Engineer: The target is AlkB, a bacterial alpha-ketoglutarate-dependent dioxygenase: MASQQDFLFAAEESYPLAMDNADVRYYPQFIADSKAWLPALQQQIQWRQDSIKVYGKQQPIPRLNAWYGDEGIHYAYSGLQLQHHNWCPVLAELRAMLEQKLGLRFNSVLANYYRNGQDSVGWHSDNEKELGPEPIIASLSFGDTRRFSFRSNSQPRSTSHIDLASGSLLLMQGGTQQHWQHQLAKTQQVSVQGRINLTFRRIVASR

The starting binder is a nanobody: EVQLVESGGGLVQAGGSLRLSCVASGINYRIPFMAWYRQPPGNERDWVATIYYESTYYADSVKGRFTVSRDNAKNTLYLQMNSLEPEDTATYYCWDVTKDIWGQGTLVTVSS

Computed backbone of the complex, before any changes:
Amino acid sequence: MASQQDFLFAAEESYPLAMDNADVRYYPQFIADSKAWLPALQQQIQWRQDSIKVYGKQQPIPRLNAWYGDEGIHYAYSGLQLQHHNWCPVLAELRAMLEQKLGLRFNSVLANYYRNGQDSVGWHSDNEKELGPEPIIASLSFGDTRRFSFRSNSQPRSTSHIDLASGSLLLMQGGTQQHWQHQLAKTQQVSVQGRINLTFRRIVASR
Amino acid sequence: EVQLVESGGGLVQAGGSLRLSCVASGINYRIPFMAWYRQPPGNERDWVATIYYESTYYADSVKGRFTVSRDNAKNTLYLQMNSLEPEDTATYYCWDVTKDIWGQGTLVTVSS
């Protein structure tokens, strides 16, 4: 009898994105079924809506967020000093799964909740000094599929798009944050479920 | 090695009740984060309920009718199904969410 375990240990399918000077790999089905995870993420994460300064004016970010990580880490984002929580159980389990399957280590996660198509994040790179020169970013998605876009810094017409499905992983390494920006644009598609994104990172000590 | 074995399925009339069990076997195996899924005939597997330590979560279609519970001493997950409807006819699977291990399923048939 073929066991369920043999079936489930097959290598996760993934493919690279064609992006010069970057190392971006997409795993469409990294989590076997994301529906079991989604309610725990929605209810355990302490969601809030931070504000940032845009052209000298305080504005709420167009999404909810929360930051979790190891004791003693520090991170500033768009002029906002993020206050982090200690790992909650569901995020610690996802970190352990990522570390086991990828052979990588993470000490923080930024959670984003895009409640509907009007929630978004504009063009940016994850290139703050606290992340080091070649950040390794593991981005898990749950809920609605949303289009994620890349734009090259040196070749502005070079763009890449990918629809980030529930249960998927986007792994960004190498020169990706140095040479490319990314965004999650607003969409006219209405959704009652929303999308949760978990962006696992390794914060290096600031000196 | 870990195995999950579902039992308790069968034929029941609409309005009836049934209790499914999922026994986890394995040395020092624990089941803090488990889910029930179901696959109706000719359809894809769909989420029913999750138990995460002390917290329980349910799909809208089963809220108020189904209850998930766990007996840690017996390493057994339960699904109590009340007020069954023909739409509940499916093969029911338990799933260890953390280890990504599925049982083989148990068939529930609800007759009208």

Where do they meet?

Analyst: On a largely helical patch of the target, from I31 to Q44, together with P89, V90, E93, M97 and K101. Numbering runs sequentially along each chain, without an antibody scheme. All structures and changes in binding here are computed, not measured. Each step alters the binder and is compared with the incumbent, the best design so far.

Engineer: What do F33L in CDR1 and Y57Q in CDR2 do together?

Analyst: They are predicted to impair binding. The binder's F33 rests against target W37, and its Y57 covers target P39, A40 and Q43. With both rings gone, no reliable pose emerges, and neither replacement can be singled out.

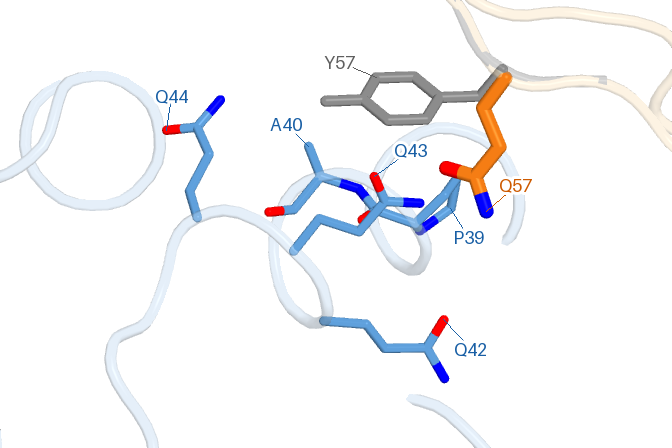
Y57Q overlaid on the earlier pose near target P39, A40 and Q43, with the old side chain gray, the new one orange and target residues blue. Dashes in these pictures mark polar contacts in a single prediction; the text counts only contacts that most of the models share.

Engineer: And Y52N, in CDR2?

Analyst: It scores below the incumbent. The tyrosine touches target Q44, P89 and V90 and hydrogen-bonds to the backbone of the latter two. Asparagine is probably too short to do the same, though its placement is uncertain.

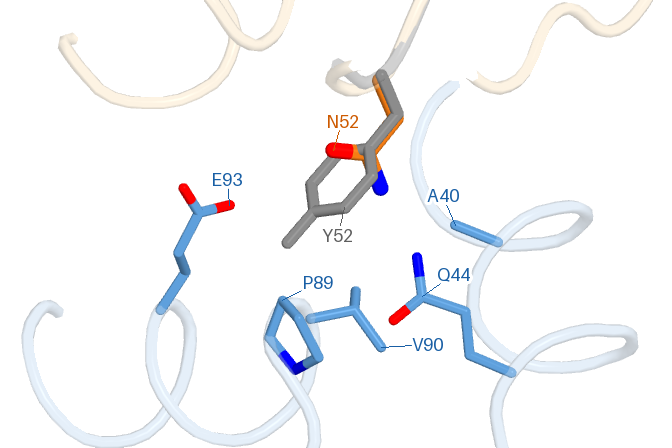
Y52N overlaid on the earlier pose near target Q44, P89 and V90.

Engineer: What about F33L with Y53R?

Analyst: The modelled interface deteriorates, and the pose is unsettled. Y53 in CDR2 has no consistent target contact to lose, which casts suspicion on removing the ring beside target W37, but the arginine could also contribute.

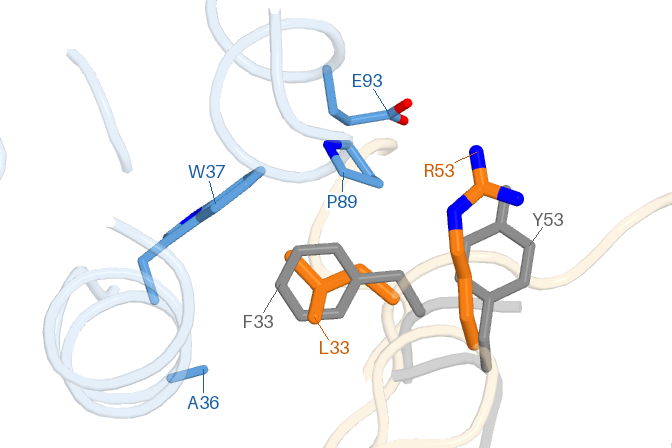
F33L and Y53R with target A36, W37, P89 and E93.

Engineer: How does Y52R fare?

Analyst: It is predicted to impair binding, with no trustworthy pose. Arginine has length and hydrogen-bond donors, so reach alone seems insufficient. The surface around target P89 and V90 may prefer a rigid ring.

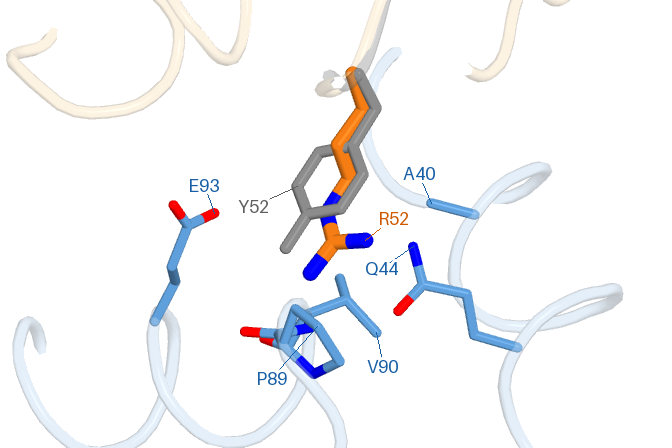
Y52R overlaid on the earlier pose near target Q44, P89 and V90.

Engineer: What happens with W95Y, at the base of CDR3?

Analyst: The modelled interface improves greatly, and this becomes the incumbent. Tryptophan touches target A32, D33 and A36, whereas tyrosine touches only D33. The contacts don't explain the gain, though a smaller ring might let the surrounding residues settle better.

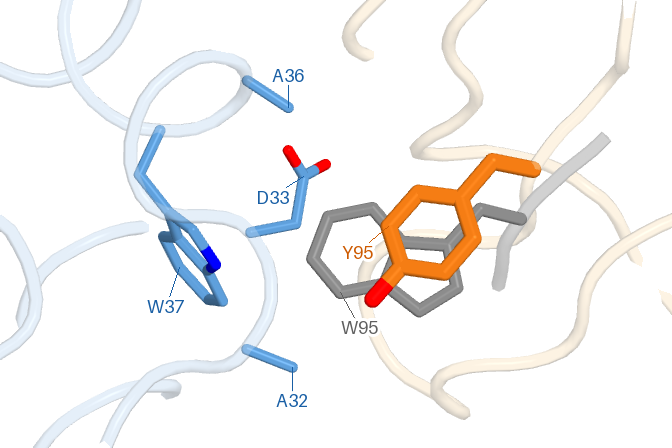
W95Y with target A32, D33, A36 and W37.

Engineer: With Y95 in place, what about F33Y plus T50V?

Analyst: The pair scores far below the incumbent and cannot be placed with confidence. T50 in CDR2 hydrogen-bonds to the backbone of target A36, which valine's side chain cannot do. The ring against target W37 also gains a hydroxyl, so either change could be responsible.

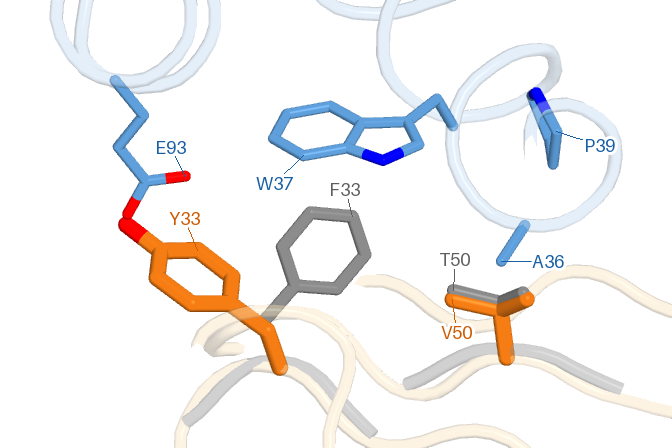
F33Y and T50V overlaid on the earlier pose near target A36 and W37.

Engineer: And Y57H?

Analyst: It is predicted to impair binding severely, leaving the pose in doubt. Histidine is smaller and more polar than tyrosine, and probably makes a poorer cover for target P39, A40 and Q43.

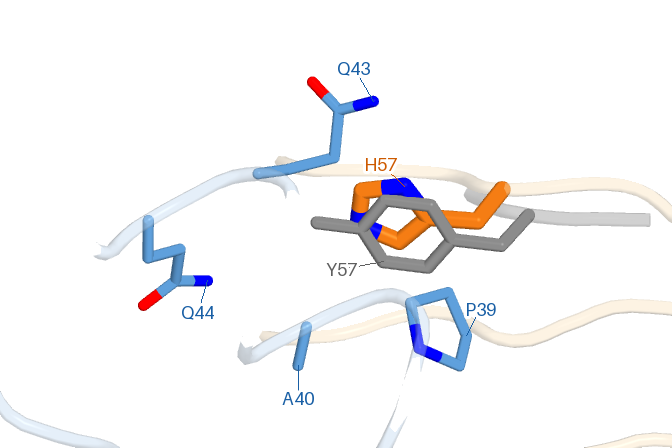
Y57H with target P39, A40, Q43 and Q44.

Engineer: What does F33Y do alone?

Analyst: The modelled interface deteriorates sharply, even with T50 intact. No dependable pose remains, but I infer that the space beside target W37 has no room or partner for a hydroxyl.

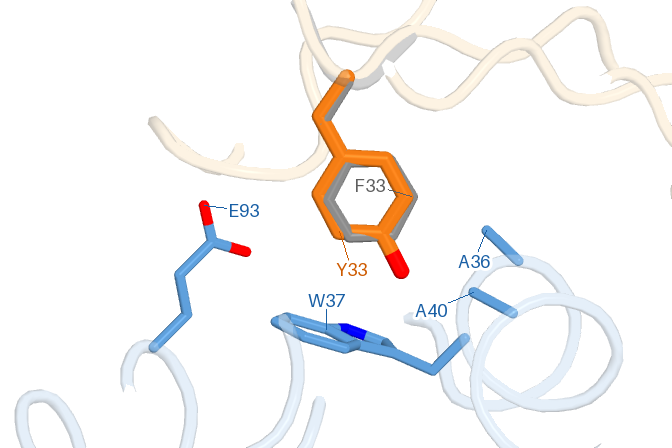
F33Y overlaid on the earlier pose near target A36, W37 and A40.

Engineer: How about Y95A?

Analyst: That scores below the incumbent. Alanine only grazes target D33. The binder's framework loses a hydrogen bond from Y37 to target D33 and a salt bridge from D46 to target K35. Binder F33 gains contact with target A36, but binder D100 now lies near the like-charged target D33. The tyrosine seems to support its neighbours' interactions.

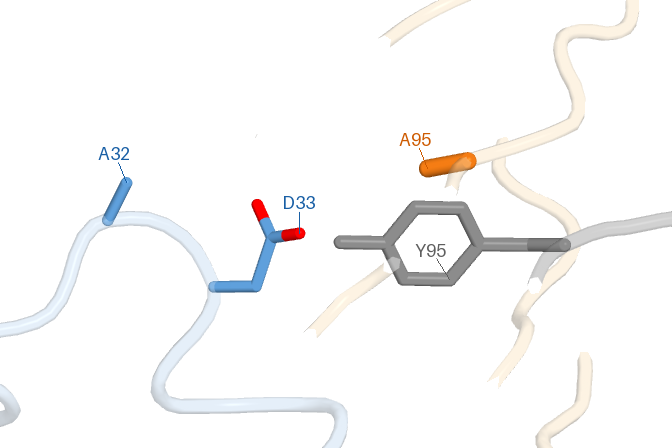
Y95A with target A32 and D33.

Engineer: What of F33V with Y95W?

Analyst: Predicted binding is much impaired, and the pose is unreliable. Valine offers target W37 less surface, while the tryptophan undoes the earlier gain beside target D33. Their shares can't be separated.

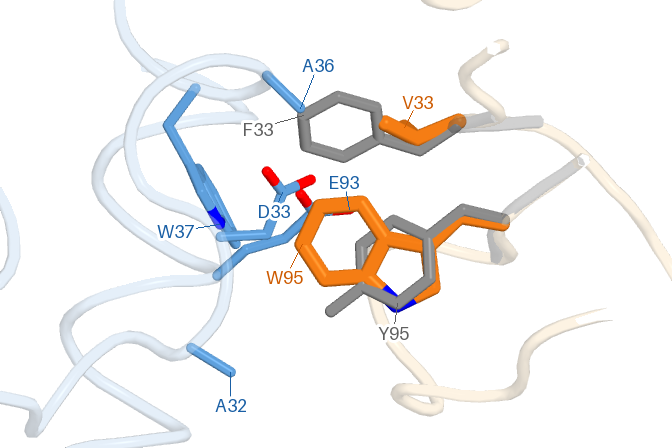
F33V and Y95W overlaid on the earlier pose near target D33, A36 and W37.

Engineer: And F33Y with Y95R?

Analyst: They score far below the incumbent, without a credible pose. Arginine could in principle pair with target D33, but F33Y is already damaging alone, so this says little about arginine there.

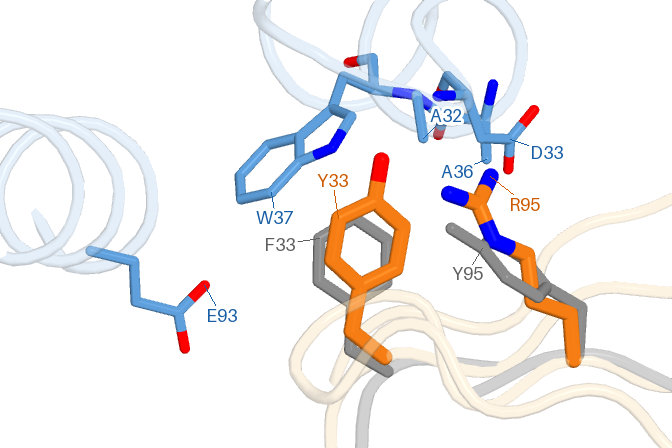
F33Y and Y95R overlaid on the earlier pose near target D33 and W37.

Engineer: What comes of F33E and Y52M?

Analyst: The modelled interface deteriorates badly. Glutamate brings a charge to the position facing target W37, and methionine lacks tyrosine's hydroxyl for bonding to the target's V90 backbone. Both are plausible costs, but there is no firm pose to check.

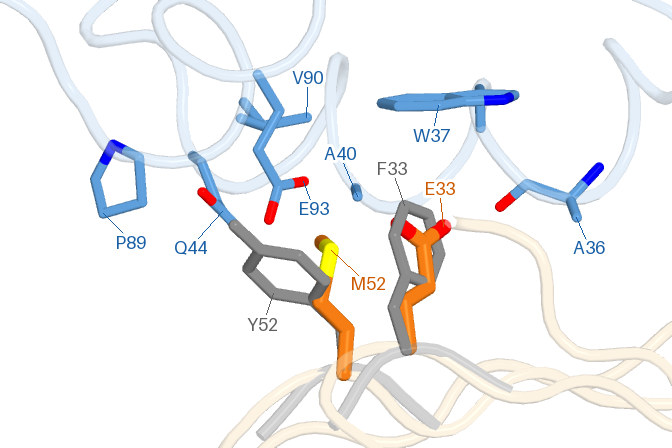
F33E and Y52M overlaid on the earlier pose near target W37, Q44, P89 and V90.

Engineer: And F33K with Y57M?

Analyst: These are predicted to impair binding heavily, and the binder's position is unresolved. Flexible chains, one of them charged, replace the rings against target W37 and P39, probably fitting those surfaces less well.

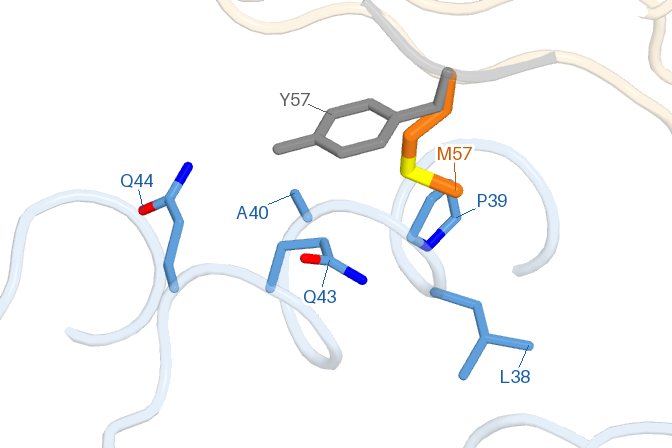
Y57M overlaid on the earlier pose near target P39, A40 and Q43.

Engineer: What about F33L by itself?

Analyst: It scores far below the incumbent. Leucine still touches target W37, and binder T98 now does too, so the contacts alone don't account for the drop. Presumably leucine cannot match the fit of a flat aromatic face.

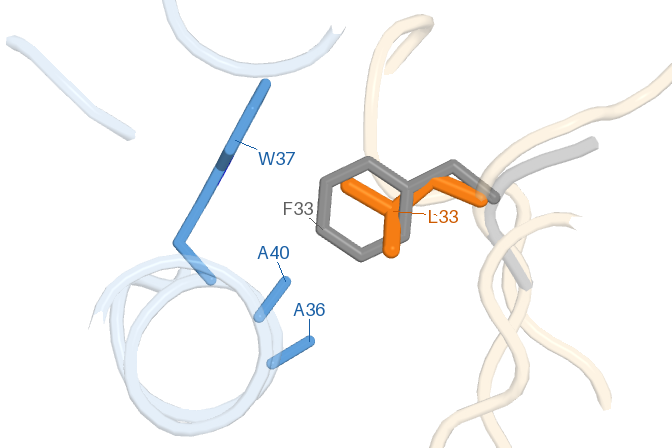
F33L with target A36, W37 and A40, the old binder overlaid on the new pose.

Engineer: How does P32R in CDR1 do?

Analyst: It is predicted to improve binding and becomes the incumbent. Proline has no regular contact with the target, while arginine forms a salt bridge with target E93. Binder T98 also comes against target W37. The gain plausibly comes from adding a charge pair without sacrificing a contact.

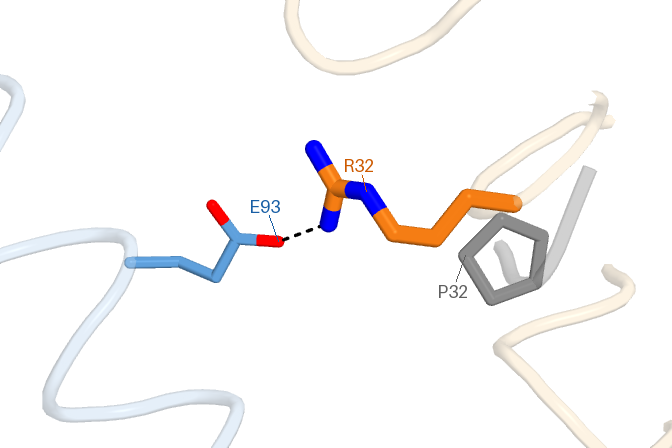
P32R with target E93.

Engineer: With R32 carried forward, what does F33V do?

Analyst: The modelled interface deteriorates steeply, with no convincing pose. The short, branched valine probably leaves a gap where phenylalanine meets target W37.

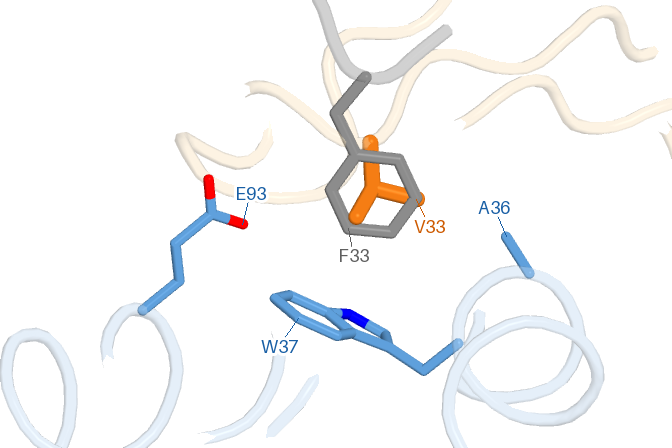
F33V with target A36, W37 and E93.

Engineer: And F33Y on this background?

Analyst: It again scores far below the incumbent, and its placement is doubtful. Having R32 does not rescue it. Together with leucine and valine, this suggests that target W37 calls for both phenylalanine's shape and its nonpolar edge.

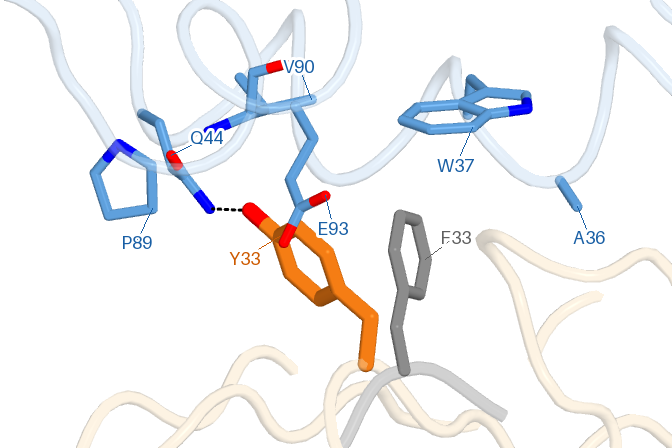
F33Y with target A36, W37, V90 and E93.

Engineer: What about T98L with D100E, both in CDR3?

Analyst: The pair is predicted to improve binding and becomes the incumbent. Threonine touches target W37, while leucine reaches both W37 and E93. Aspartate only brushes target A32, but the longer glutamate hydrogen-bonds to its backbone, lies against A32 and M97, and forms a salt bridge with target K101. Extra reach may help at both positions, though neither is isolated.

Elsewhere, binder Y53 gains a hydrogen bond to target E93, and binder Y37 and Y52 pick up target K35 and A40 respectively. Binder R32 loses its salt bridge, and Y52 its contacts with target P89.

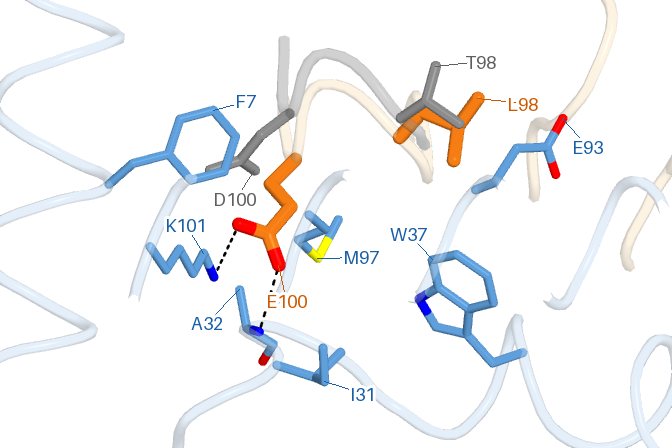
T98L and D100E with target A32, W37, E93, M97 and K101.

Engineer: Which design is best overall?

Analyst: The one carrying P32R, W95Y, T98L and D100E, which scores far above the start and has a confidently predicted interface: EVQLVESGGGLVQAGGSLRLSCVASGINYRIRFMAWYRQPPGNERDWVATIYYESTYYADSVKGRFTVSRDNAKNTLYLQMNSLEPEDTATYYCYDVLKEIWGQGTLVTVSS

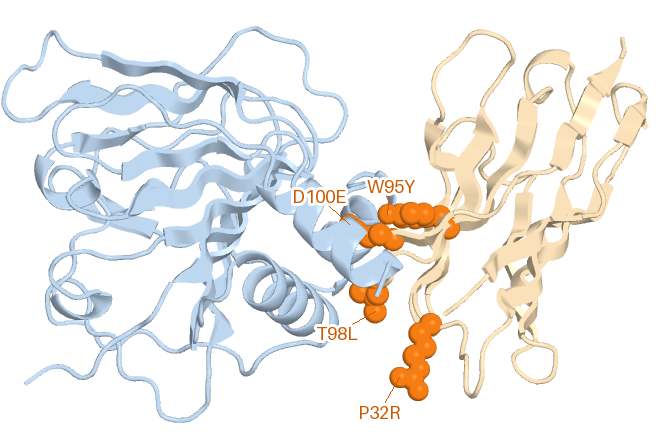
The final complex, with the target pale blue, the binder pale orange and the side chains that differ from the start as orange spheres.

Engineer: So what does this target want from a binder?

Analyst: The predictions favor an aromatic core: binder F33 against target W37, Y57 over target P39, A40 and Q43, and Y52 by target Q44 and V90. Beside target D33, they prefer tyrosine at binder position 95 to tryptophan or alanine. The retained Y37, D46, W47 and T50 of the binder hold the target stretch from D33 to P39 through packing, hydrogen bonds and a salt bridge.

At the rim, they favor leucine at binder position 98 together with glutamate at 100, reaching target W37 and K101 respectively. Arginine at binder position 32 also helps when introduced, although its bridge to target E93 does not persist. They argue against shrinking the binder's F33 or adding a hydroxyl to it, and against trading Y52 or Y57 for the smaller or more flexible side chains tried here.